# Mutating a minibinder against a cyanobacterial metalloregulator

The target is an ArsR/SmtB family transcription factor from Synechococcus elongatus: MDIPREECEESLKIPQVAVPMDSAAIAQLASTFKLLSEPSRLRVLCALQSGPRTVSDVVTATGIRQANASKQLKRLEQAGLLRRQSRQGYVYYEICNSAIFEWCAAIQHQAYACPIPVMGCSR

The starting design is a minibinder of 65 residues: SPMEEAIAELSEGASGYKAALALLAEDLENPKYSEEKKEAERDILREVRALVKVGEKILEDYANQ

A model of the two together, with the target as the first chain:
Amino acid sequence: MDIPREECEESLKIPQVAVPMDSAAIAQLASTFKLLSEPSRLRVLCALQSGPRTVSDVVTATGIRQANASKQLKRLEQAGLLRRQSRQGYVYYEICNSAIFEWCAAIQHQAYACPIPVMGCSR
Amino acid sequence: SPMEEAIAELSEGASGYKAALALLAEDLENPKYSEEKKEAERDILREVRALVKVGEKILEDYANQ
């Protein structure tokens, strides 16, 4: 039994079914791409990979102007990719949704497609 | 149709995202960056680039139906 594998299992957890292709899921992915299609917004997202940061921390890490950093953080939070929390009088942002990266892992490790597009291909 | 609209928006979004990733990746060629900074950004960009492959696979699958 590989007990210290729960973190590895998440990176190795491979869905054995095709990714659903309904229009709502595709539209959500399209919206995410549109959100991430700006380099300064991507830099802000990358700066948060290491953990929660204030607006000032993001400015220091990215070099973008504070007004722009604040705008990008709010945009990402409104889209559900970040959450905001207050600690000791400071506002921190952190990545709160890893579903985008789980979608990537599922596609990259997909072993086979479902023979027909039915939801019952997986449990 | 909702599916046709969603596919068109995915194609546009993936193309714009791919272009934005290319601009960000040019930072990795900047000689002012340390190798430590470049490696950290390279790791993050690898995770983010995987989203492009997801979008491309969906577009491919739709075109082959």

The binder lays two helices across a largely helical site. Helix 1 follows a hydrophobic stretch of the target through Ile26, Leu29, Phe33, Pro39 and Leu42, and binder Asp27 forms a salt bridge with target Arg43. Helix 2 meets target residues including Cys46, Gln49, Phe101, Cys104 and Ile107.

All structures and changes in binding described here are computed predictions, not laboratory measurements. Each design carries a mutation in the binder and is compared with the parent, the best design up to that point.

## 1. p.Val54Ile

Binder Val54, in helix 2, rests against target Ile107. Lengthening it to isoleucine is predicted to be tolerated, with no clear gain, so the parent stays. Ile54 reaches target Trp103 and Cys104 as well as Ile107. There appears to be room for another carbon, but touching more residues does not necessarily improve a design.

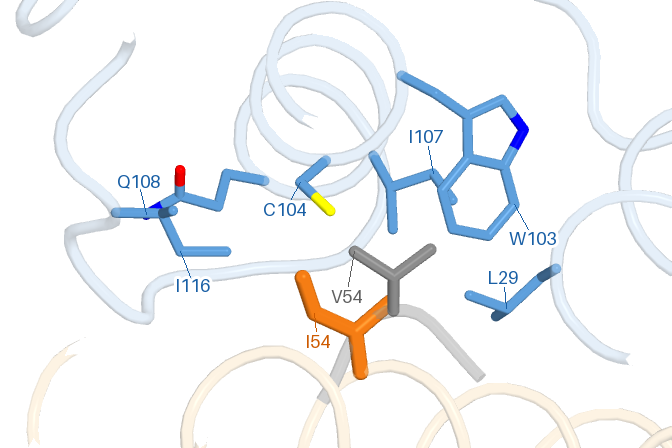
The p.Val54Ile mutation, with the old side chain in gray, the new one in orange and target residues, including Trp103, Cys104 and Ile107, in blue. Only one of the repeated predictions is pictured each time, with dashes for its possible hydrogen bonds; the description keeps to bonds found in a majority of the models.

## 2. p.Lys57Glu

This mutation reverses the charge of binder Lys57, a helix 2 residue with no consistent target contact. The modelled interaction is essentially unchanged, and lysine is retained. Glu57 also finds no steady partner, which probably explains the indifference to charge. Elsewhere, binder Lys37 gains a hydrogen bond to the backbone of target Ala61, without evident benefit.

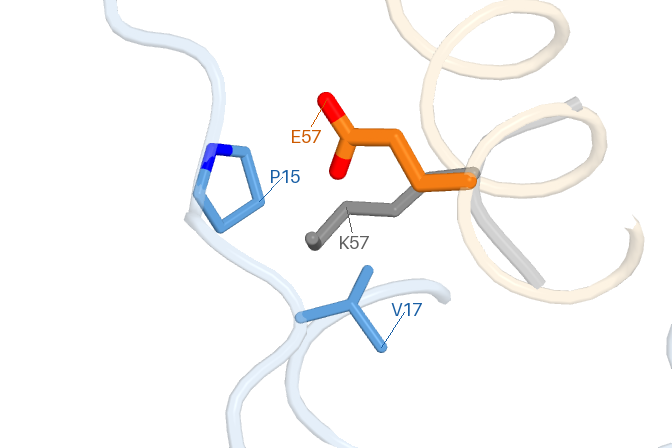
The p.Lys57Glu mutation with target Pro15 and Val17, the parent superimposed on the new pose.

## 3. p.Leu28Met

Binder Leu28 lies in helix 1 and does not regularly touch the target. Exchanging it for methionine is neither favored nor disfavored by the calculation, and the parent stands. Met28 likewise stays off the target. One hydrophobic residue presumably serves as well as another of similar size here.

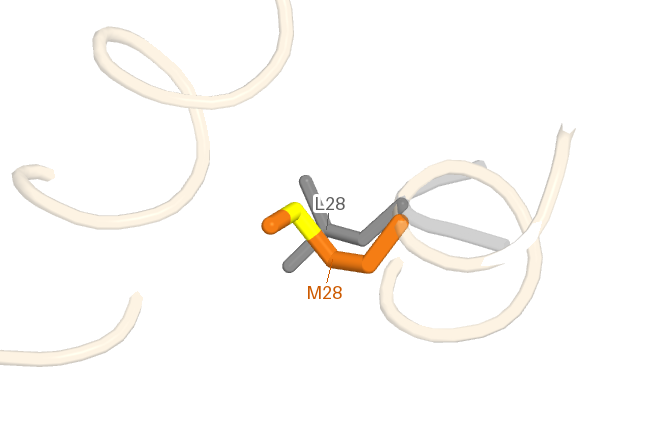
The p.Leu28Met mutation, the parent superimposed on the new pose, with no target residue near enough to draw.

## 4. p.Leu10Trp

Tryptophan replaces binder Leu10, which projects from helix 1 among target Ile26, Leu29, Ala30 and Phe33. The mutation is predicted to be severely damaging and is dropped. The variant cannot be placed reliably on the target. A likely explanation is that leucine already fills this hydrophobic hollow, leaving no space for a rigid double ring.

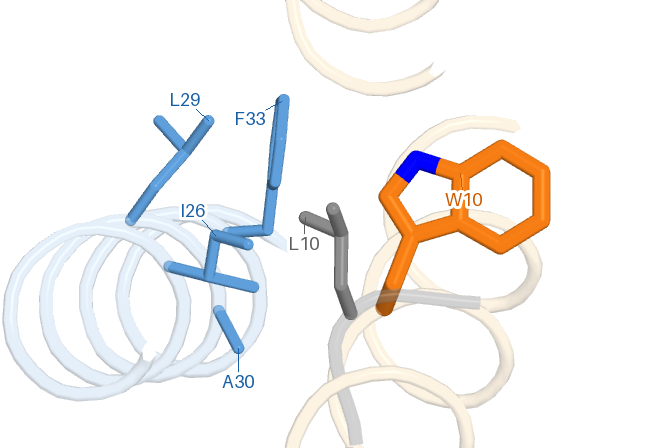
The p.Leu10Trp variant overlaid on the parent's pose, with target Ile26, Leu29, Ala30 and Phe33.

## 5. p.Ala20Arg

The methyl group of binder Ala20, in helix 1, lies against target Ser37 and Pro39. With arginine in its place, the modelled interaction gets weaker, so alanine remains. No dependable pose emerges from which to read new contacts. The helix probably approaches the target too closely here to accommodate a long, charged side chain.

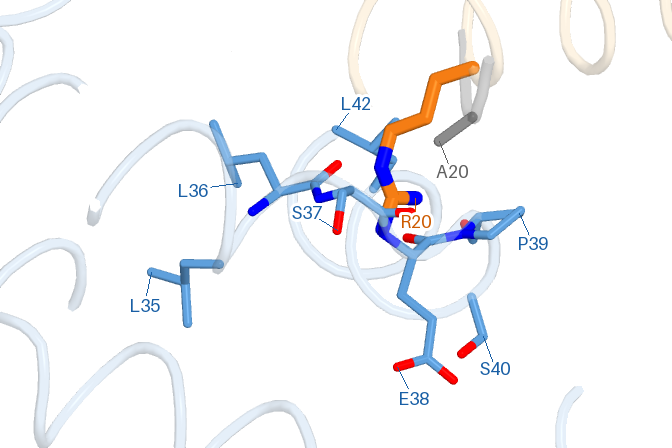
The p.Ala20Arg variant overlaid on the parent's pose, near target Ser37, Glu38 and Pro39.

## 6. p.Ala20Leu

The same binder alanine, beside target Ser37 and Pro39, now becomes leucine. This design is strongly disfavored by the calculation and is set aside. Its position on the target is again uncertain. Since both a charged and a hydrophobic replacement do harm, size is the likely common cause, although no contacts are available to explain why leucine fares worse.

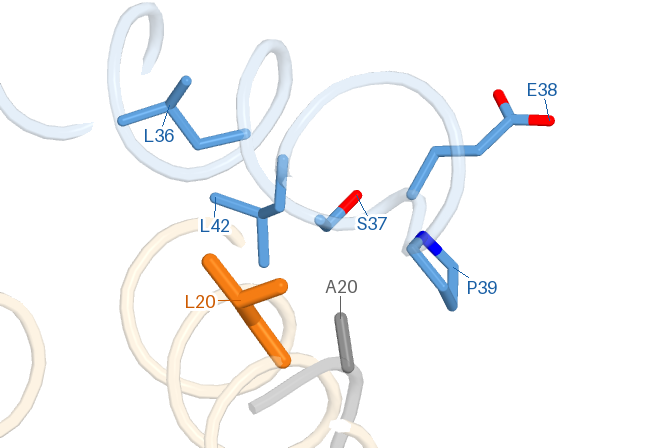
The p.Ala20Leu variant overlaid on the parent's pose, near target Leu36, Ser37, Pro39 and Leu42.

## 7. p.Asp43Ile

Binder Asp43, in helix 2, has no stable contact with the target. Changing it to isoleucine is predicted to be advantageous, and this design becomes the parent. Ile43 leans against target Gln49. Glutamine has a polar tip, but its methylene groups can support nonpolar packing, which may account for the gain. Isoleucine also generally suits the middle of a helix better than aspartate.

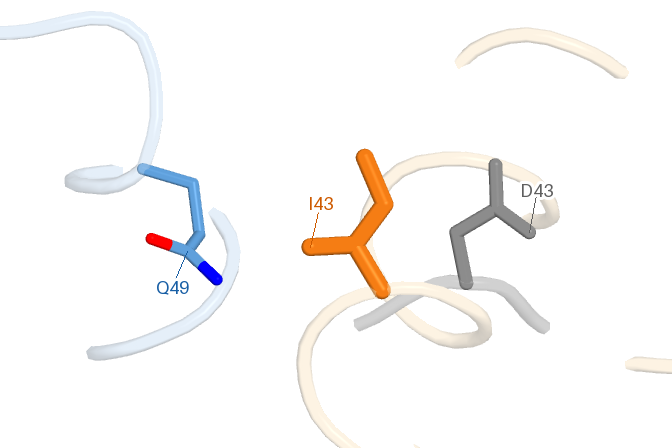
The p.Asp43Ile mutation beside target Gln49.

## 8. p.Lys37Phe

Binder Lys37, early in helix 2, only grazes target Thr62. When it becomes phenylalanine, the modelled interaction gets stronger, and the mutation is carried forward alongside p.Asp43Ile.

The ring settles against target Arg43, Cys46, Ala47, Ala61 and Thr62, while binder Tyr33 gains a hydrogen bond to target Arg43. Phenylalanine probably covers a surface that the flexible lysine leaves unused. Removing a positive charge near the arginine may also help.

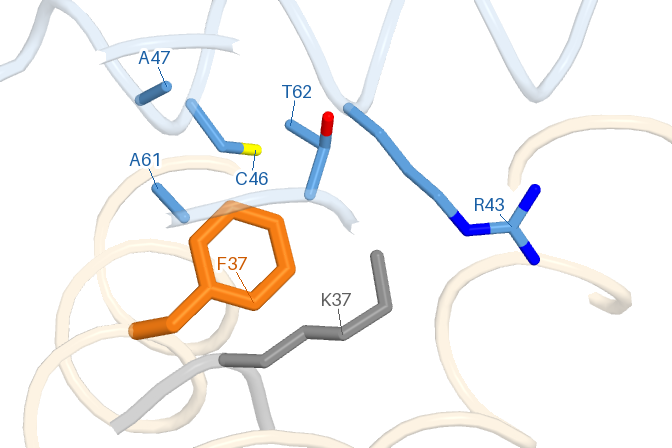
The p.Lys37Phe mutation among target Arg43, Cys46, Ala47, Ala61 and Thr62.

## 9. p.Glu41Asn

One turn along helix 2, binder Glu41 touches target Cys46. Substituting the shorter, neutral asparagine is predicted to be damaging, and the parent is kept. Asn41 makes no lasting target contact, and binder Phe37 loses its packing against target Cys46 and Ala61. The side chain at position 41 may therefore both cover the cysteine and help seat the neighboring ring.

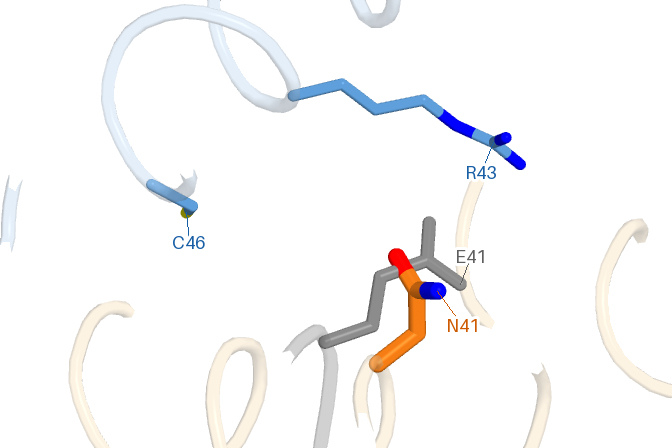
The p.Glu41Asn mutation with target Arg43 and Cys46.

## 10. p.Glu47Arg

In the current parent, binder Glu47 of helix 2 just brushes target Gln49. A charge reversal to arginine is predicted to be tolerated, but offers no advantage and is not adopted. Arg47 has only a glancing contact with target Phe101. Neither side chain seems engaged enough for its charge to matter.

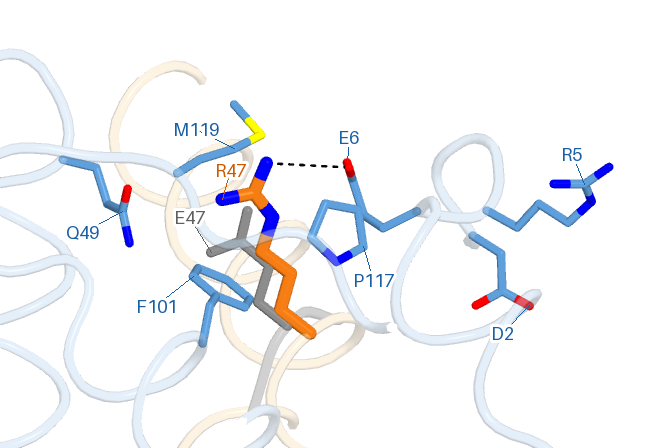
The p.Glu47Arg mutation with surrounding target residues, including Gln49 and Phe101.

## 11. p.Tyr33Glu

Binder Tyr33, in the loop between the helices, hydrogen bonds to target Arg43 and lies against target Thr62. With glutamate here, the modelled interaction gets much weaker, so tyrosine stays. The variant has no trustworthy bound arrangement. Glutamate can pair with arginine in principle, but it probably lacks the reach and packing surface that the aromatic ring supplies.

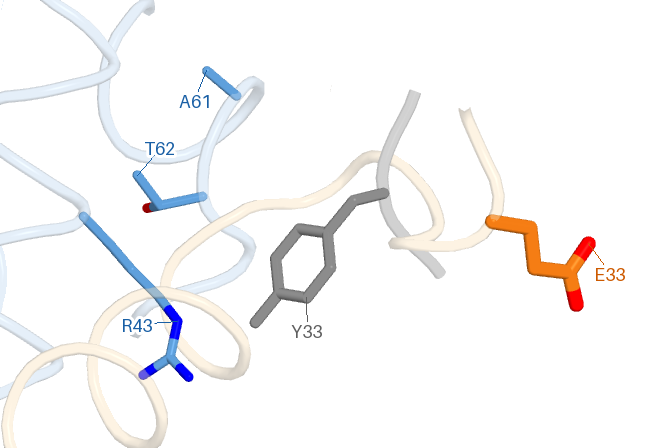
The p.Tyr33Glu variant overlaid on the parent's pose, with target Arg43, Ala61 and Thr62.

## 12. p.Glu41Ile

Isoleucine now replaces binder Glu41, the neighbor of target Cys46. The calculation rates the two designs about equally, leaving the parent in place. Ile41 preserves the cysteine contact, and binder Leu24 comes to touch that residue too. Set beside the asparagine result, this suggests that packing against target Cys46 matters more here than carrying a negative charge.

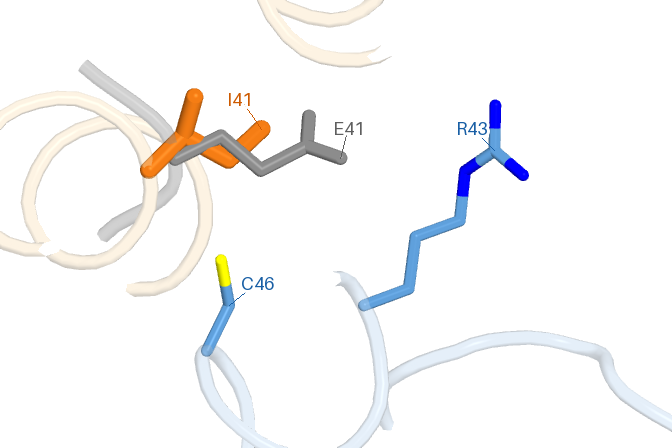
The p.Glu41Ile mutation with target Arg43 and Cys46.

## 13. p.Glu41Lys

Binder Glu41, still resting on target Cys46, is changed to positively charged lysine. The design is disfavored by the calculation and goes no further. Lys41 keeps the cysteine contact, which binder Leu24 also gains, but it brings a like charge close to target Arg43. That arginine loses its hydrogen bond with binder Tyr33 and its packing with binder Phe37, plausibly because repulsion displaces it.

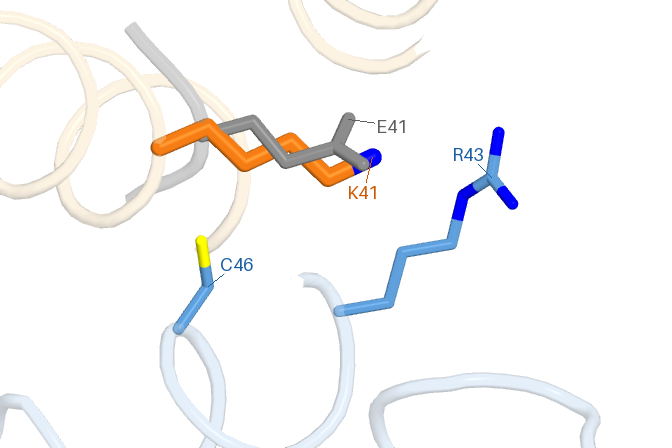
The p.Glu41Lys mutation with target Arg43 and Cys46.

## 14. p.Val52Ala

Binder Val52, in helix 2, makes marginal contact with target Phe33. Trimming it to alanine is predicted to be highly advantageous, and the design becomes the parent, retaining binder Phe37 and Ile43.

Ala52 touches target Phe33 just as lightly, while binder Leu24 gains contact with target Cys46. These contacts do not explain so large a gain, since the same Leu24 contact appears in designs 12 and 13 without improvement. Alanine may stabilize the helix or let the two helices settle together differently.

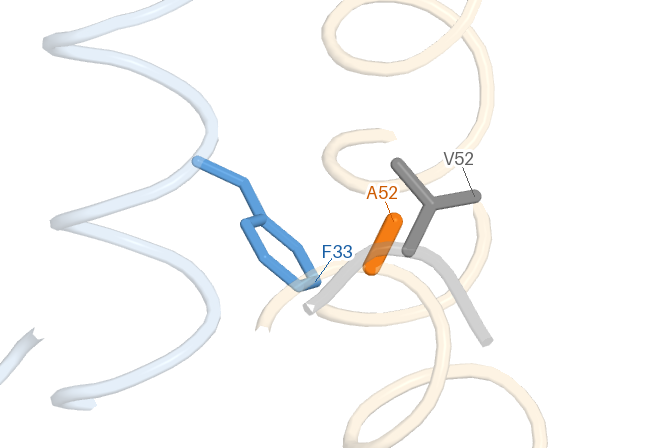
The p.Val52Ala mutation near target Phe33.

## 15. p.Ala14Leu

In helix 1, binder Ala14 sits against target Phe33. On enlargement to leucine, the modelled interaction gets weaker, and the mutation is discarded. Leu14 meets the same ring and no other target residue, so the contacts offer no clear cause. The extra bulk may hinder the close approach that alanine permits.

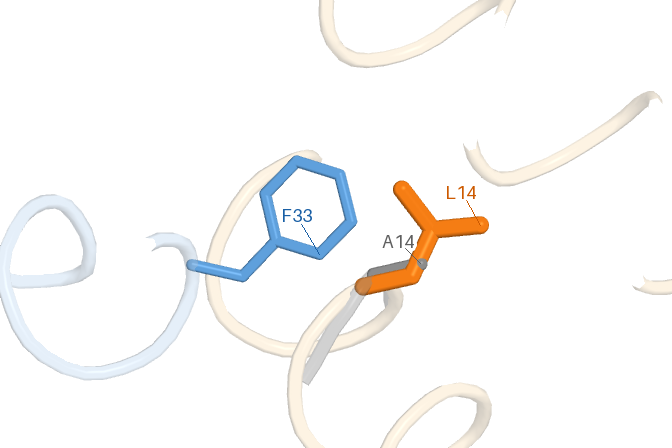
The p.Ala14Leu mutation beside target Phe33.

## 16. p.Leu24Gln

Binder Leu24, in helix 1, nestles among target Leu42, Arg43 and Cys46. Glutamine, similar in size but polar, is heavily disfavored by the calculation, and leucine is kept.

Gln24 has no persistent target contact. Along helix 1, binder Ala14, Tyr17 and Ala20 lose contact with target Phe33, Leu36 and Pro39, respectively. New packing by binder Ala40, Ile44 and Ala52 in helix 2 does not compensate. The pattern suggests that the binder shifts when it loses a hydrophobic anchor.

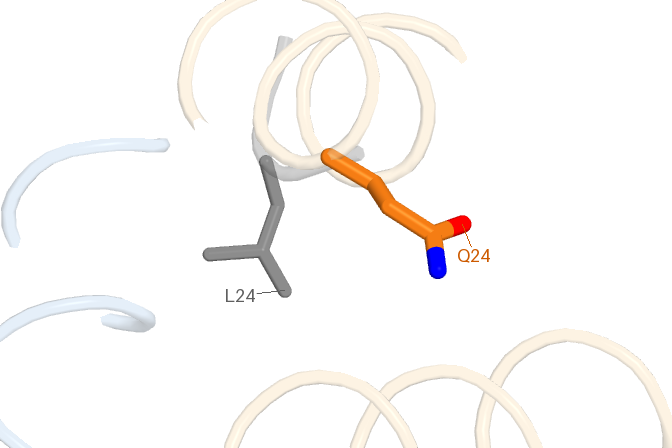
The p.Leu24Gln mutation, the parent superimposed on the new pose, with no target residue near enough to draw.

## 17. p.Leu23Glu

The adjacent binder residue, Leu23, covers target Pro39. Its replacement by glutamate is predicted to be damaging, so the parent is unchanged.

Glu23 still touches the proline and adds a salt bridge to target Arg43. However, binder Tyr17, Leu24 and Asp27 lose packing against target Leu36, Cys46 and Arg43, respectively, while binder Ala20, Ala40 and Val48 pick up contacts. The new ion pair apparently does not repay the rearrangement that accompanies it.

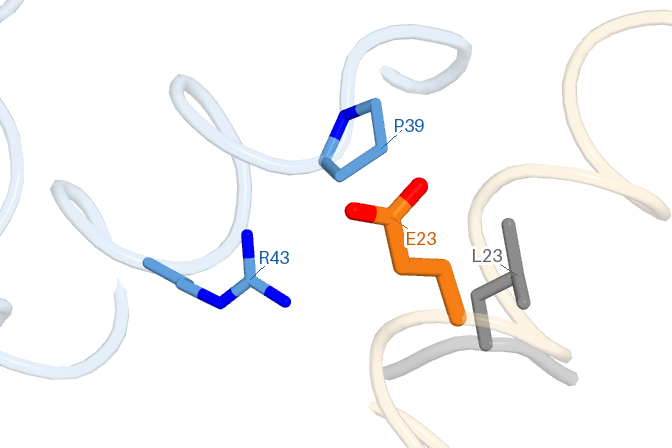
The p.Leu23Glu mutation with target Pro39 and Arg43.

## 18. p.Leu24Tyr

Tyrosine takes the place of binder Leu24 amid target Leu42, Arg43 and Cys46. The modelled interaction gets far weaker, and the design is rejected. No reliable placement is found for it. Together with the glutamine result, this suggests a site that needs a nonpolar side chain of moderate size, whereas tyrosine is bulkier and ends in a hydroxyl group.

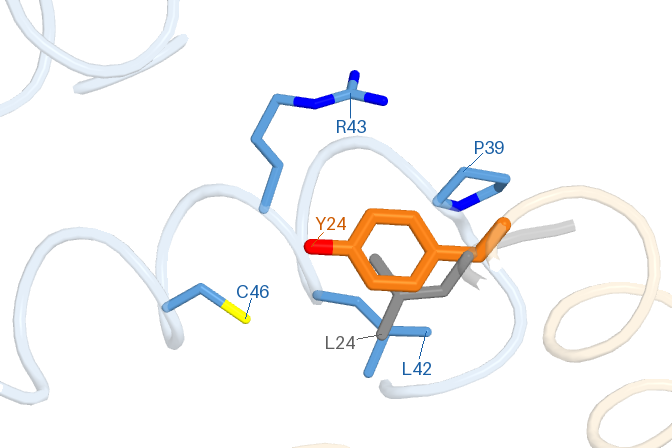
The p.Leu24Tyr variant overlaid on the parent's pose, with target Pro39, Leu42, Arg43 and Cys46.

## 19. p.Ile43Ala

Binder Ile43, which lies against target Gln49, is shortened to alanine. This is predicted to be very damaging, and isoleucine remains. Ala43 scarcely reaches the glutamine, and a new contact between binder Ala40 and target Cys46 does not offset the loss. Because alanine forms helices readily, the benefit of isoleucine probably comes from its packing more than from simply removing aspartate.

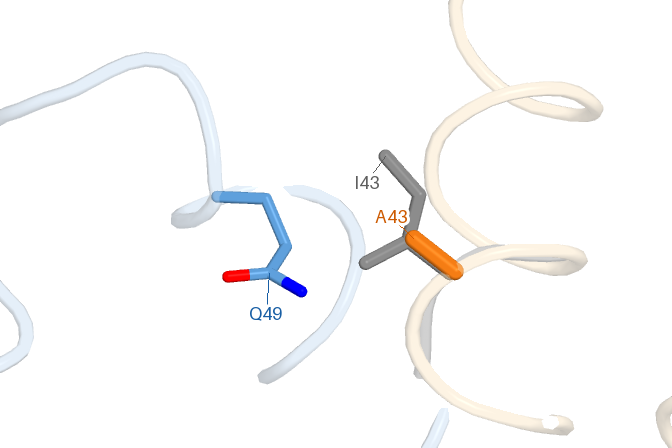
The p.Ile43Ala mutation beside target Gln49.

## What the target wants from a binder

The best design overall is design 14, which carries p.Lys37Phe + p.Asp43Ile + p.Val52Ala. The calculation strongly favors it over the starting design, and its interface is predicted with confidence.

Its sequence is: SPMEEAIAELSEGASGYKAALALLAEDLENPKYSEEFKEAERIILREVRALAKVGEKILEDYANQ

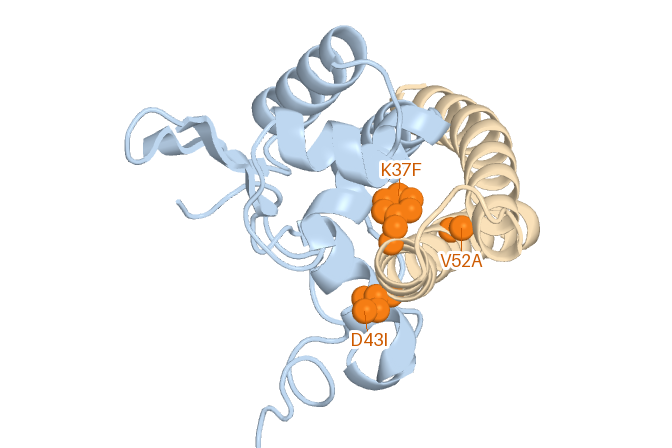
The whole final complex, with the target in pale blue, the binder in pale orange and the side chains that differ from the start as orange spheres.

Along helix 1, the predictions favor a close hydrophobic fit. Leucine suits binder position 10, against target Ile26, Leu29, Ala30 and Phe33, and position 24, against target Leu42, Arg43 and Cys46. It is also preferred to glutamate at position 23, over target Pro39. Binder positions 14 and 20 do best with the small side chain of alanine.

Around target Arg43 and Cys46, the calculation favors aromatic residues: binder Tyr33 for its hydrogen bond and Phe37 for its broad packing. Binder position 41 accepts glutamate or isoleucine, both of which reach the cysteine. Further along helix 2, position 43 benefits from an isoleucine that reaches target Gln49, and position 52 from alanine, for reasons the contacts leave open. The mutations tried at binder positions 28, 47, 54 and 57 make little predicted difference.

The predictions argue against extra bulk at binder positions 10, 14 and 20, a polar or oversized residue at 24, glutamate at 23 or 33, asparagine or a positive charge at 41, and a short side chain at 43. They favor preserving the snug contacts of helix 1 while adding nonpolar surface where the start of helix 2 leaves the target uncovered.